# Designing a minibinder against an AraC/XylS-type domain

How does a small helical protein cover a surface that mixes oily side chains, aromatic rings and charges of both signs? Burying the oily groups is favorable, but any polar group covered along with them gives up water and needs a new partner. The site that poses this problem belongs to an HTH araC/xylS-type domain-containing protein from an unclassified Chryseobacterium.

Target sequence: MSKEIGTDYQLIAAIQKHILQHKGTVSSKDLENFSGYSERHLERKFEDYLGISPKKYTNIIRLHYFLSLMNQGISKENLTTLSYRAGYSDQSHLIREFKKNIGLTPKQYVKTENKMAVNFIEL

Starting binder, 63 residues in three helices: MSQSEKEFLSGVFYTILKEIDKNIPKKNKNPKHVERVLRAVREGRKALAKGDPEKARRILESI

The predicted pose of the binder on its target:
Amino acid sequence: MSKEIGTDYQLIAAIQKHILQHKGTVSSKDLENFSGYSERHLERKFEDYLGISPKKYTNIIRLHYFLSLMNQGISKENLTTLSYRAGYSDQSHLIREFKKNIGLTPKQYVKTENKMAVNFIEL
Amino acid sequence: MSQSEKEFLSGVFYTILKEIDKNIPKKNKNPKHVERVLRAVREGRKALAKGDPEKARRILESI
Repeated sequence: MSKEIGTDYQLIAAIQKHILQHKGTVSSKDLENFSGYSERHLERKFEDYLGISPKKYTNIIRLHYFLSLMNQGISKENLTTLSYRAGYSDQSHLIREFKKNIGLTPKQYVKTENKMAVNFIEL
Repeated sequence: MSQSEKEFLSGVFYTILKEIDKNIPKKNKNPKHVERVLRAVREGRKALAKGDPEKARRILESI
């Protein structure tokens, strides 16, 4: 494996680990400070190596962290509380991201009998 | 770790796969990197099926 590929790979892996470790609760500025690279540079590297942006990756991690909290039965807490625990700025922010990625609002998702089809995991 | 961790990682791998498939990430036309990511996702899912979420997490961290 070439040094050039390994160096870029190590950078991307470090950023992925950082995002994952913080459950997606990181900003572009946090990533710039962590890596020493500009947002534009990081975006270019992420899209080249992963095919998705750091922002998209971060949003995916945060969304699935929220889903894990909700599925653990913490759903007895109101949606506002869960939104803040998962690192969303407010309930409206969560609902927007949830609907964009899942296709339903959190309220609709809780009521569906076929949650497996919504998350649709085909192996 | 827990069933929750398994579900978290499974959902993350699935959503990454769907995003790559949507053509938006395909602005990057490096098939070598796309193939690497697809292999990593498959290996991560395999690790989850074997009950090894720690391995799956390590794979995710190093995609």

Every structure and binding outcome described here is a computed prediction rather than a measurement. Each design mutates the binder in the current lead, the best design so far, and is compared with that lead.

## Design 1: Asp21 to Glu

Q: Asp21, in helix 1, has no steady contact with the target. Does lengthening it to Glu matter?

A: Predicted affinity is higher, and Glu21 is carried forward. It makes no steady contact either, and binder Ser4 loses its hydrogen bond to target Gln72. The contacts do not explain the gain, though Glu generally suits helices better than Asp.

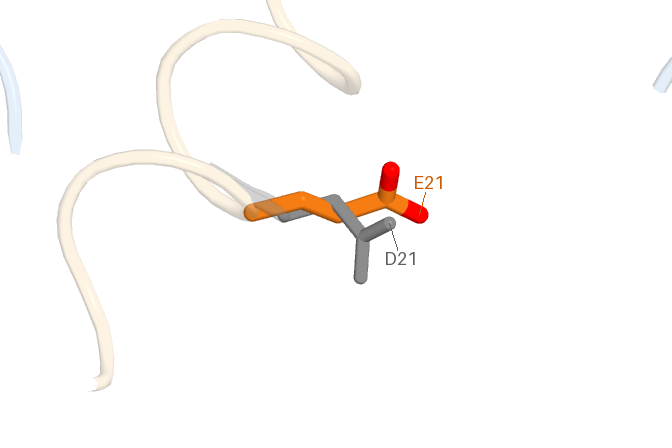
Asp21 to Glu, with the old side chain gray and the new one orange; target residues, blue in these close-ups, are too distant to appear. These views use one predicted model apiece and draw its polar contacts as dashes; only those that persist from model to model count as bonds in the text.

## Design 2: Val12 to Ile and Arg45 to Met

Q: Val12, in helix 1, packs against target Ile61 and His64, while Arg45, in helix 2, grazes target Leu123. What happens with Ile12 and Met45?

A: The pair brings a large predicted loss. Ile12 keeps the same partners and Met45 meets target Ile121, but binder Phe8 leaves target Ile61 and binder Ile63 leaves target Leu50. Crowding at position 12 is plausible, although either mutation could be responsible.

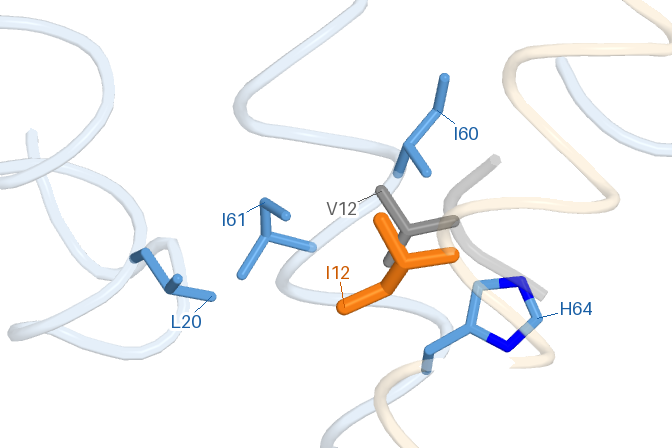
Val12 to Ile, with target Leu20, Ile60, Ile61 and His64.

## Design 3: Val12 to Gln

Q: What if Val12, resting on target Ile61 and His64, becomes Gln?

A: Predicted affinity is far lower. No reliable binding arrangement emerges, so new contacts cannot be read. A longer, polar side chain probably fits poorly into this largely nonpolar spot.

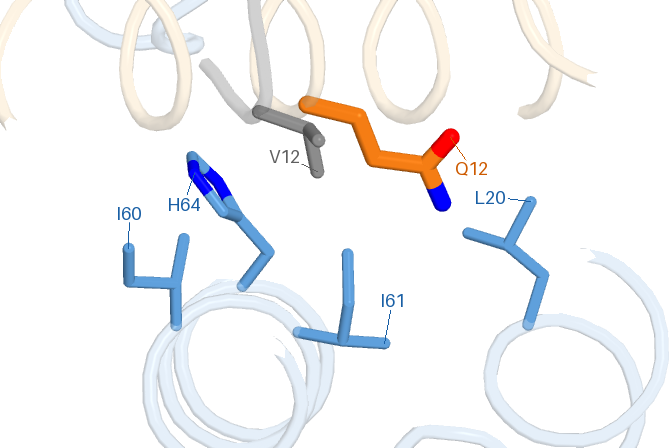
Val12 to Gln, with target Leu20, Ile60, Ile61 and His64.

## Design 4: Ile59 to Leu

Q: Ile59, in helix 3, makes no lasting target contact. How does its isomer Leu compare?

A: It gives a predicted loss. Leu59 also stays off the target, and binder His33 stops packing against target Asp48. The different branching may alter how the binder's helices fit together.

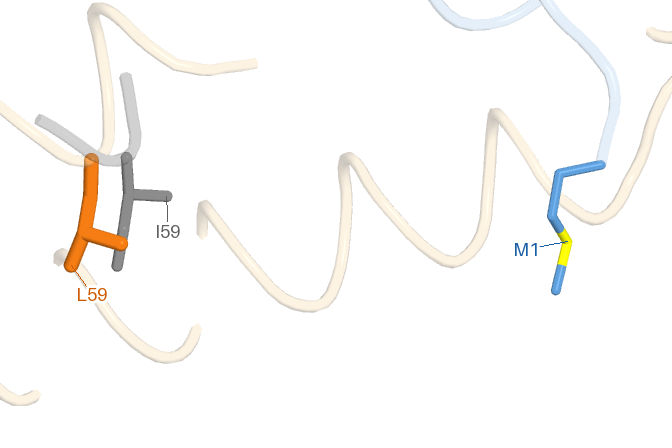
Ile59 to Leu, with target Met1.

## Design 5: Lys27 to Glu and Ala40 to Met

Q: Lys27, in helix 1, forms a salt bridge with target Glu47, and Ala40, in helix 2, has no steady partner. How do Glu27 and Met40 fare?

A: Together they yield a predicted gain, and both enter the current lead. Neither holds a target contact. Binder Glu7 gains a hydrogen bond to target Asn71, while binder Glu19, His33 and Arg36 lose contacts with target Ile52, Asp48 and Tyr49, respectively. These changes offer no clear explanation, and this design cannot divide the credit.

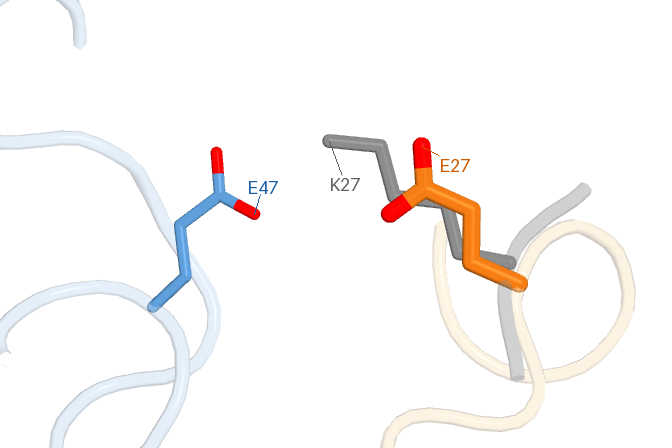
Lys27 to Glu, with target Glu47.

## Design 6: Glu27 to Lys

Q: Glu27 has no steady target partner. What does returning it to Lys do, with Met40 retained?

A: Predicted affinity is lower. The salt bridge to target Glu47 returns, and binder Glu7 and Glu19 pack against target Ile121 and Ile52. Glu is therefore favored over Lys here, despite the contacts. An exposed salt bridge may be worth too little to offset other costs of Lys.

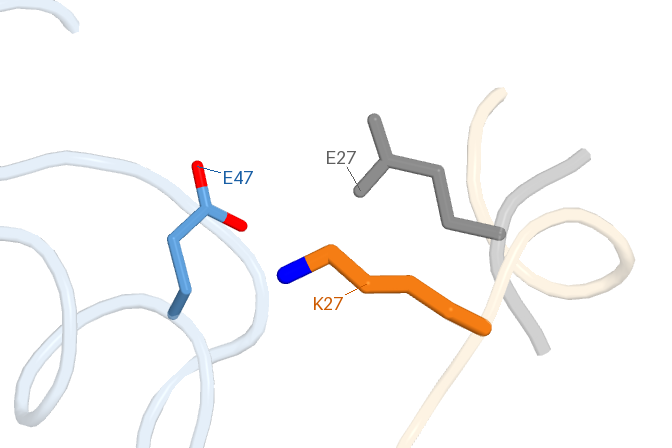
Glu27 to Lys, with target Glu47.

## Design 7: Leu9 to Glu

Q: Leu9, in helix 1, has no consistent contact with the target. What follows from replacing it with charged Glu?

A: The result is a predicted gain, so Glu9 joins the current lead. It only brushes target Leu20, but the binder shifts. Its Phe8, Phe13 and Ile20 now reach target Lys23, Leu20 and Leu50, respectively, while its Glu7, Val37 and Leu60 let go of target Asn71, Leu50 and Leu20. The benefit probably comes from this reseating of helix 1.

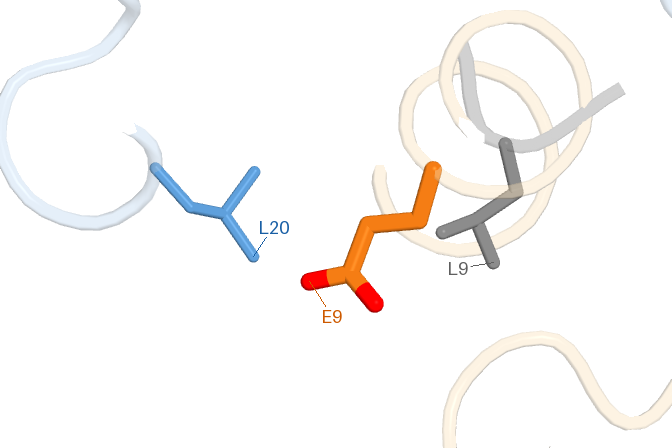
Leu9 to Glu, with target Leu20.

## Design 8: Ile24 to Met

Q: Ile24, in helix 1, lies against target Leu50 and Gly51. How does flexible Met compare?

A: Predicted affinity is about the same, and Ile24 stays. Met24 touches only target Leu50, and binder Asn23 and Arg57 lose target Gly51 and Leu20. Either nonpolar side chain seems able to cover the leucine.

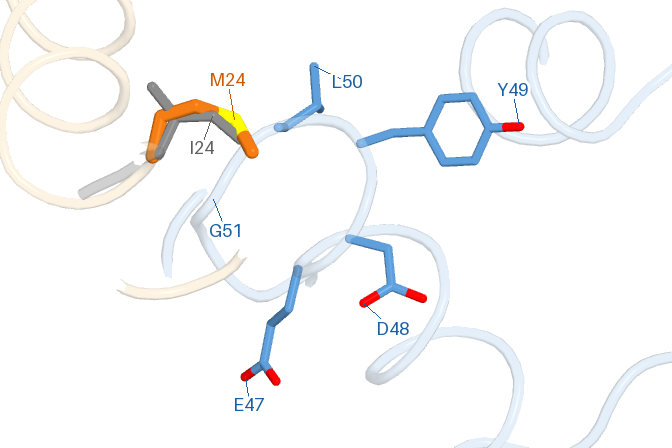
Ile24 to Met, with target Glu47, Asp48, Tyr49, Leu50 and Gly51.

## Design 9: Ile63 to Arg

Q: Ile63, the binder's last residue, packs against target Leu50. What does Arg do there?

A: There is no clear predicted change, so the current lead stands. Arg63 rests on target Tyr9 instead, and binder Glu19 forms a salt bridge with target Lys56. A chain end probably has room to swap partners.

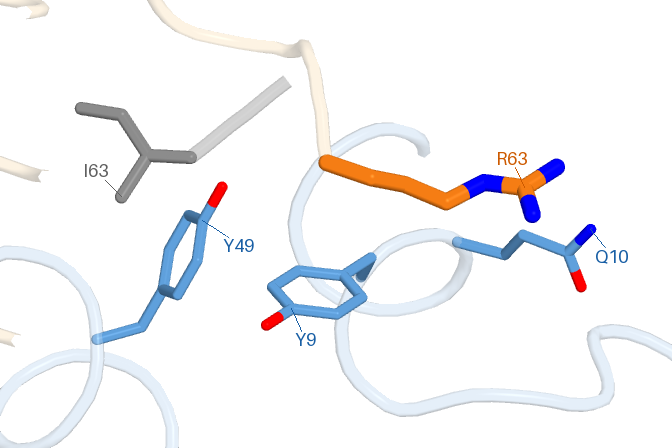
Ile63 to Arg, with the old binder laid onto the new pose, and target Tyr9, Gln10 and Tyr49.

## Design 10: Phe8 to Leu and Leu48 to Ile

Q: Phe8, in helix 1, nestles among target Leu20, Lys23, Ile61, His64 and Tyr65. Leu48, in helix 2, has no steady partner. What do Leu8 and Ile48 bring?

A: They bring a predicted loss. Leu8 touches only target Ser68, and Ile48 skims target Phe120. Binder Val12 loses target Ile61, and binder Thr15 loses its hydrogen bond to target His64. Leu probably cannot fill the space the ring occupies, though Ile48 may contribute.

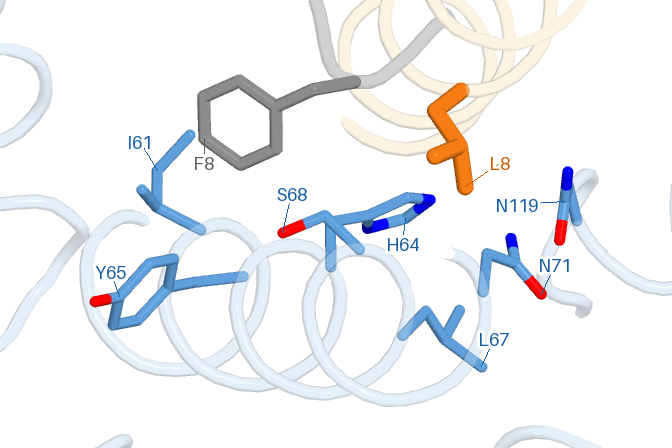
Phe8 to Leu, with target residues including Ile61, His64, Tyr65 and Ser68.

## Design 11: Leu48 to Tyr

Q: Leu48 holds no target contact. What happens when it becomes Tyr?

A: Predicted affinity is much lower. Tyr48 finds no steady partner either. Binder Ile16 and Glu19 gain target Ile61 and Ile60, but hydrogen bonds from binder Gly11 to target His64 and from binder His33 to target Asp48 disappear, as does the packing of binder Glu61 on target Gln16. The bulky ring may distort the binder's own fold.

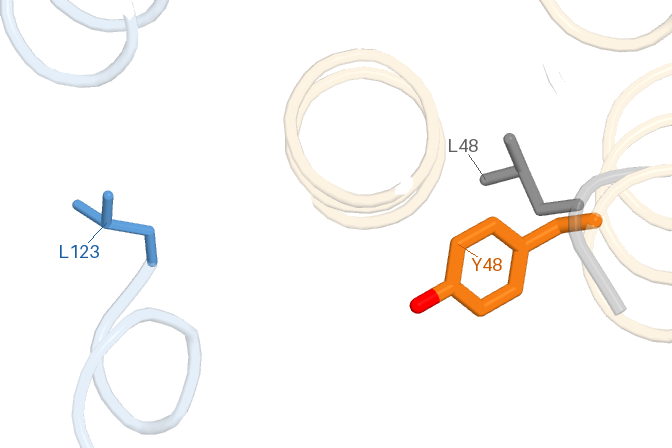
Leu48 to Tyr, with target Leu123.

## Design 12: Ala49 to Val

Q: Ala49, in helix 2, also lacks a steady target contact. Does branched Val make a difference?

A: Predicted affinity holds roughly level, and Ala49 remains. Val49 stays clear of the target, while binder Glu19 picks up target Ile60. This position appears to have room for a little extra bulk.

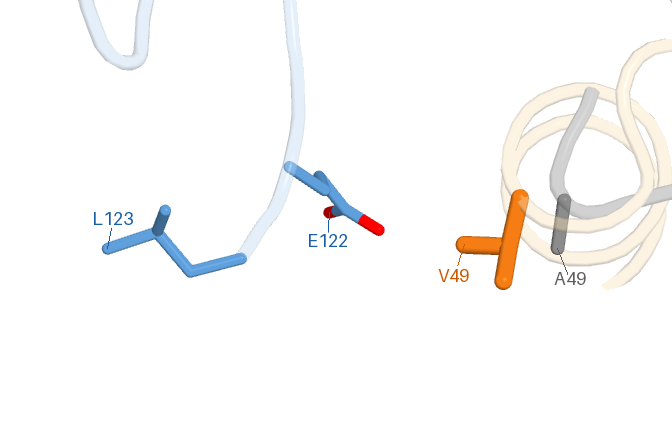
Ala49 to Val, with target Glu122 and Leu123.

## Design 13: Gly11 to Ile

Q: The backbone of Gly11, in helix 1, hydrogen-bonds to target His64. What does adding an Ile side chain do?

A: A predicted loss follows. Ile11 packs against that histidine, but both the backbone bond and the one from binder Thr15 vanish. Binder Phe8 also loses target Leu20, although binder Ile16 and Glu19 gain target Ile61 and Ile60. Glycine probably allows a close approach that Ile blocks.

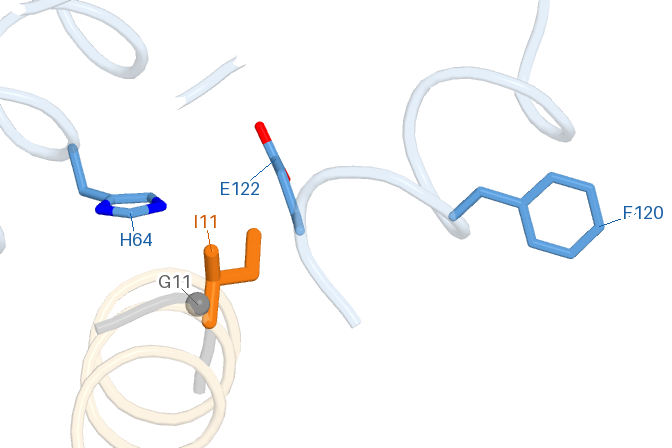
Gly11 to Ile, with target His64, Phe120 and Glu122.

## Design 14: Phe8 to Leu and Glu19 to Leu

Q: Phe8 sits among target Leu20, Lys23, Ile61, His64 and Tyr65, and Glu19, further along helix 1, lies against target Lys56. What if both become Leu?

A: The predicted loss is large. Leu8 reaches only target His64 and Ser68, while Leu19 packs against target Lys56 and Ile60. Binder Thr15 gains target Phe120, but binder Ile20 and Ile24 lose target Ile52 and Gly51. Both designs with Leu8 point to a need for the ring, though neither isolates it. Removing a negative charge beside the lysine may add to the cost.

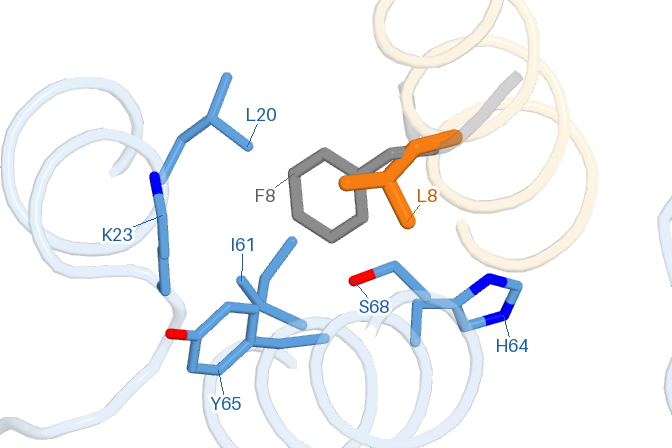
Phe8 to Leu, with target Leu20, Lys23, Ile61, His64, Tyr65 and Ser68.

## Design 15: Asn23 to Leu

Q: Asn23, in helix 1, touches target Gly51 and Ile52. How does nonpolar Leu fare?

A: Predicted affinity is essentially unchanged, so Asn23 is kept. Leu23 moves to target Lys56, which also forms a salt bridge with binder Glu19, and binder Tyr14 meets target Phe120. The contacts gained and lost seem to balance.

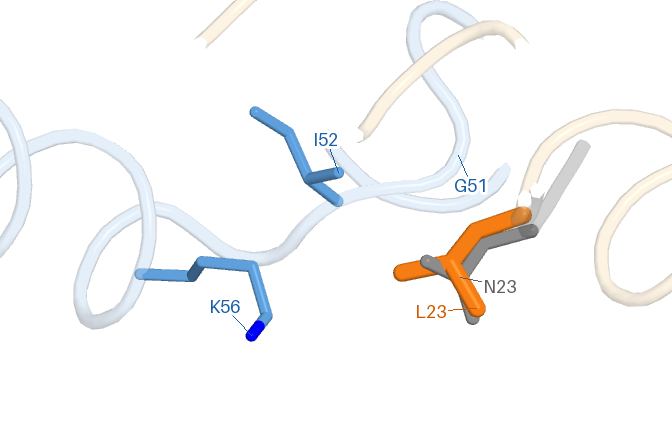
Asn23 to Leu, with target Gly51, Ile52 and Lys56.

## Design 16: Ile63 to Ala

Q: What comes of trimming Ile63, which rests on target Leu50, to Ala?

A: Neither a gain nor a loss is predicted, and Ile63 stays. Ala63 only grazes target Tyr9 and Tyr49. As with Arg63, the leucine contact seems dispensable, perhaps because binder Ile20 and Ile24 already cover it.

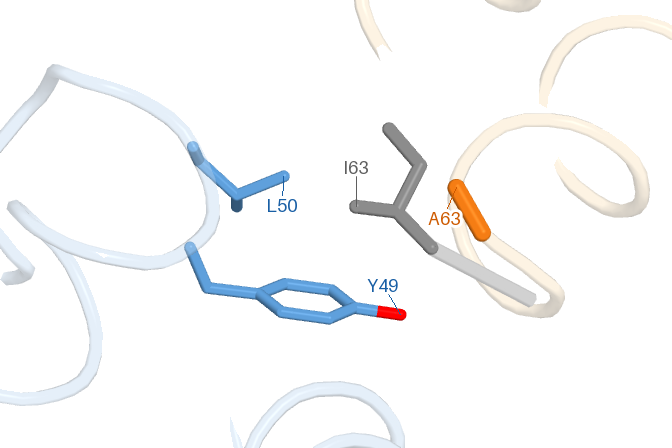
Ile63 to Ala, with target Tyr49 and Leu50.

## Design 17: Glu27 to Ala

Q: In the current lead, Glu27 touches target Gly51 and sits near the like charge of target Glu47. What does Ala change?

A: Predicted affinity stays about where it is, and Glu27 is retained. Ala27 keeps the glycine contact without the like-charge pairing, and binder Tyr14 gains target Phe120. Any repulsion seems minor, and Glu's earlier advantage may have more to do with removing Lys than with adding an acid.

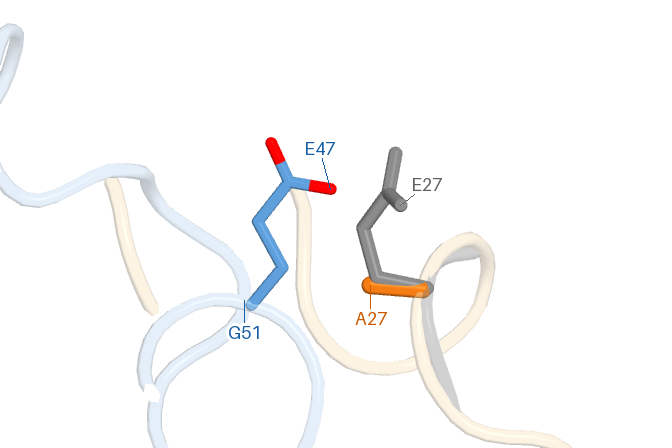
Glu27 to Ala, with target Glu47 and Gly51.

## The final design

The best overall is design 7, which carries Leu9 to Glu, Asp21 to Glu, Lys27 to Glu and Ala40 to Met. Its predicted affinity is far higher than the starting binder's, and its interface is modelled with confidence.

Final sequence: MSQSEKEFESGVFYTILKEIEKNIPKENKNPKHVERVLRMVREGRKALAKGDPEKARRILESI

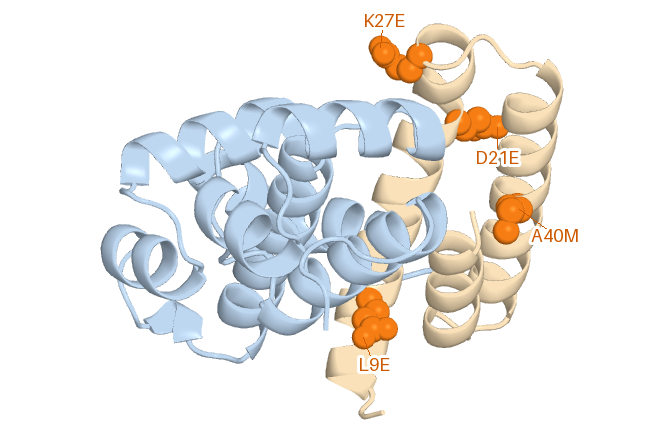
The final complex, with the target pale blue, the binder pale orange and side chains that differ from the start as orange spheres.

## What this target wants

The predictions favor an interface carried by helix 1. Its core is an aromatic Phe8 among target Leu20, Ile61, His64 and Tyr65, with a compact, nonpolar Val12 beside it. Gly11 leaves room for target His64, which hydrogen-bonds to its backbone and to binder Thr15.

Further along, nonpolar Phe13, Ile16, Ile20 and Ile24 cover target Leu20, Tyr57, Ile60, Leu50 and Ile52, and binder Glu19 lies against target Lys56. From the other helices, His33 bonds to the backbone of target Asp48 and Tyr49, and Leu60 and Glu61 meet target Gln16.

Around this core, the predictions favor Glu at binder positions 9 and 21, and Glu or Ala at 27. Positions 23, 24, 49 and 63 tolerate the replacements tried. The predictions disfavor bulk at 11, Gln at 12, Lys at 27, Tyr at 48, Leu at 59 and, less certainly, Leu at 8 and Ile at 12. An added contact or salt bridge does not by itself mean a predicted gain, and residues that never touch the target can still matter.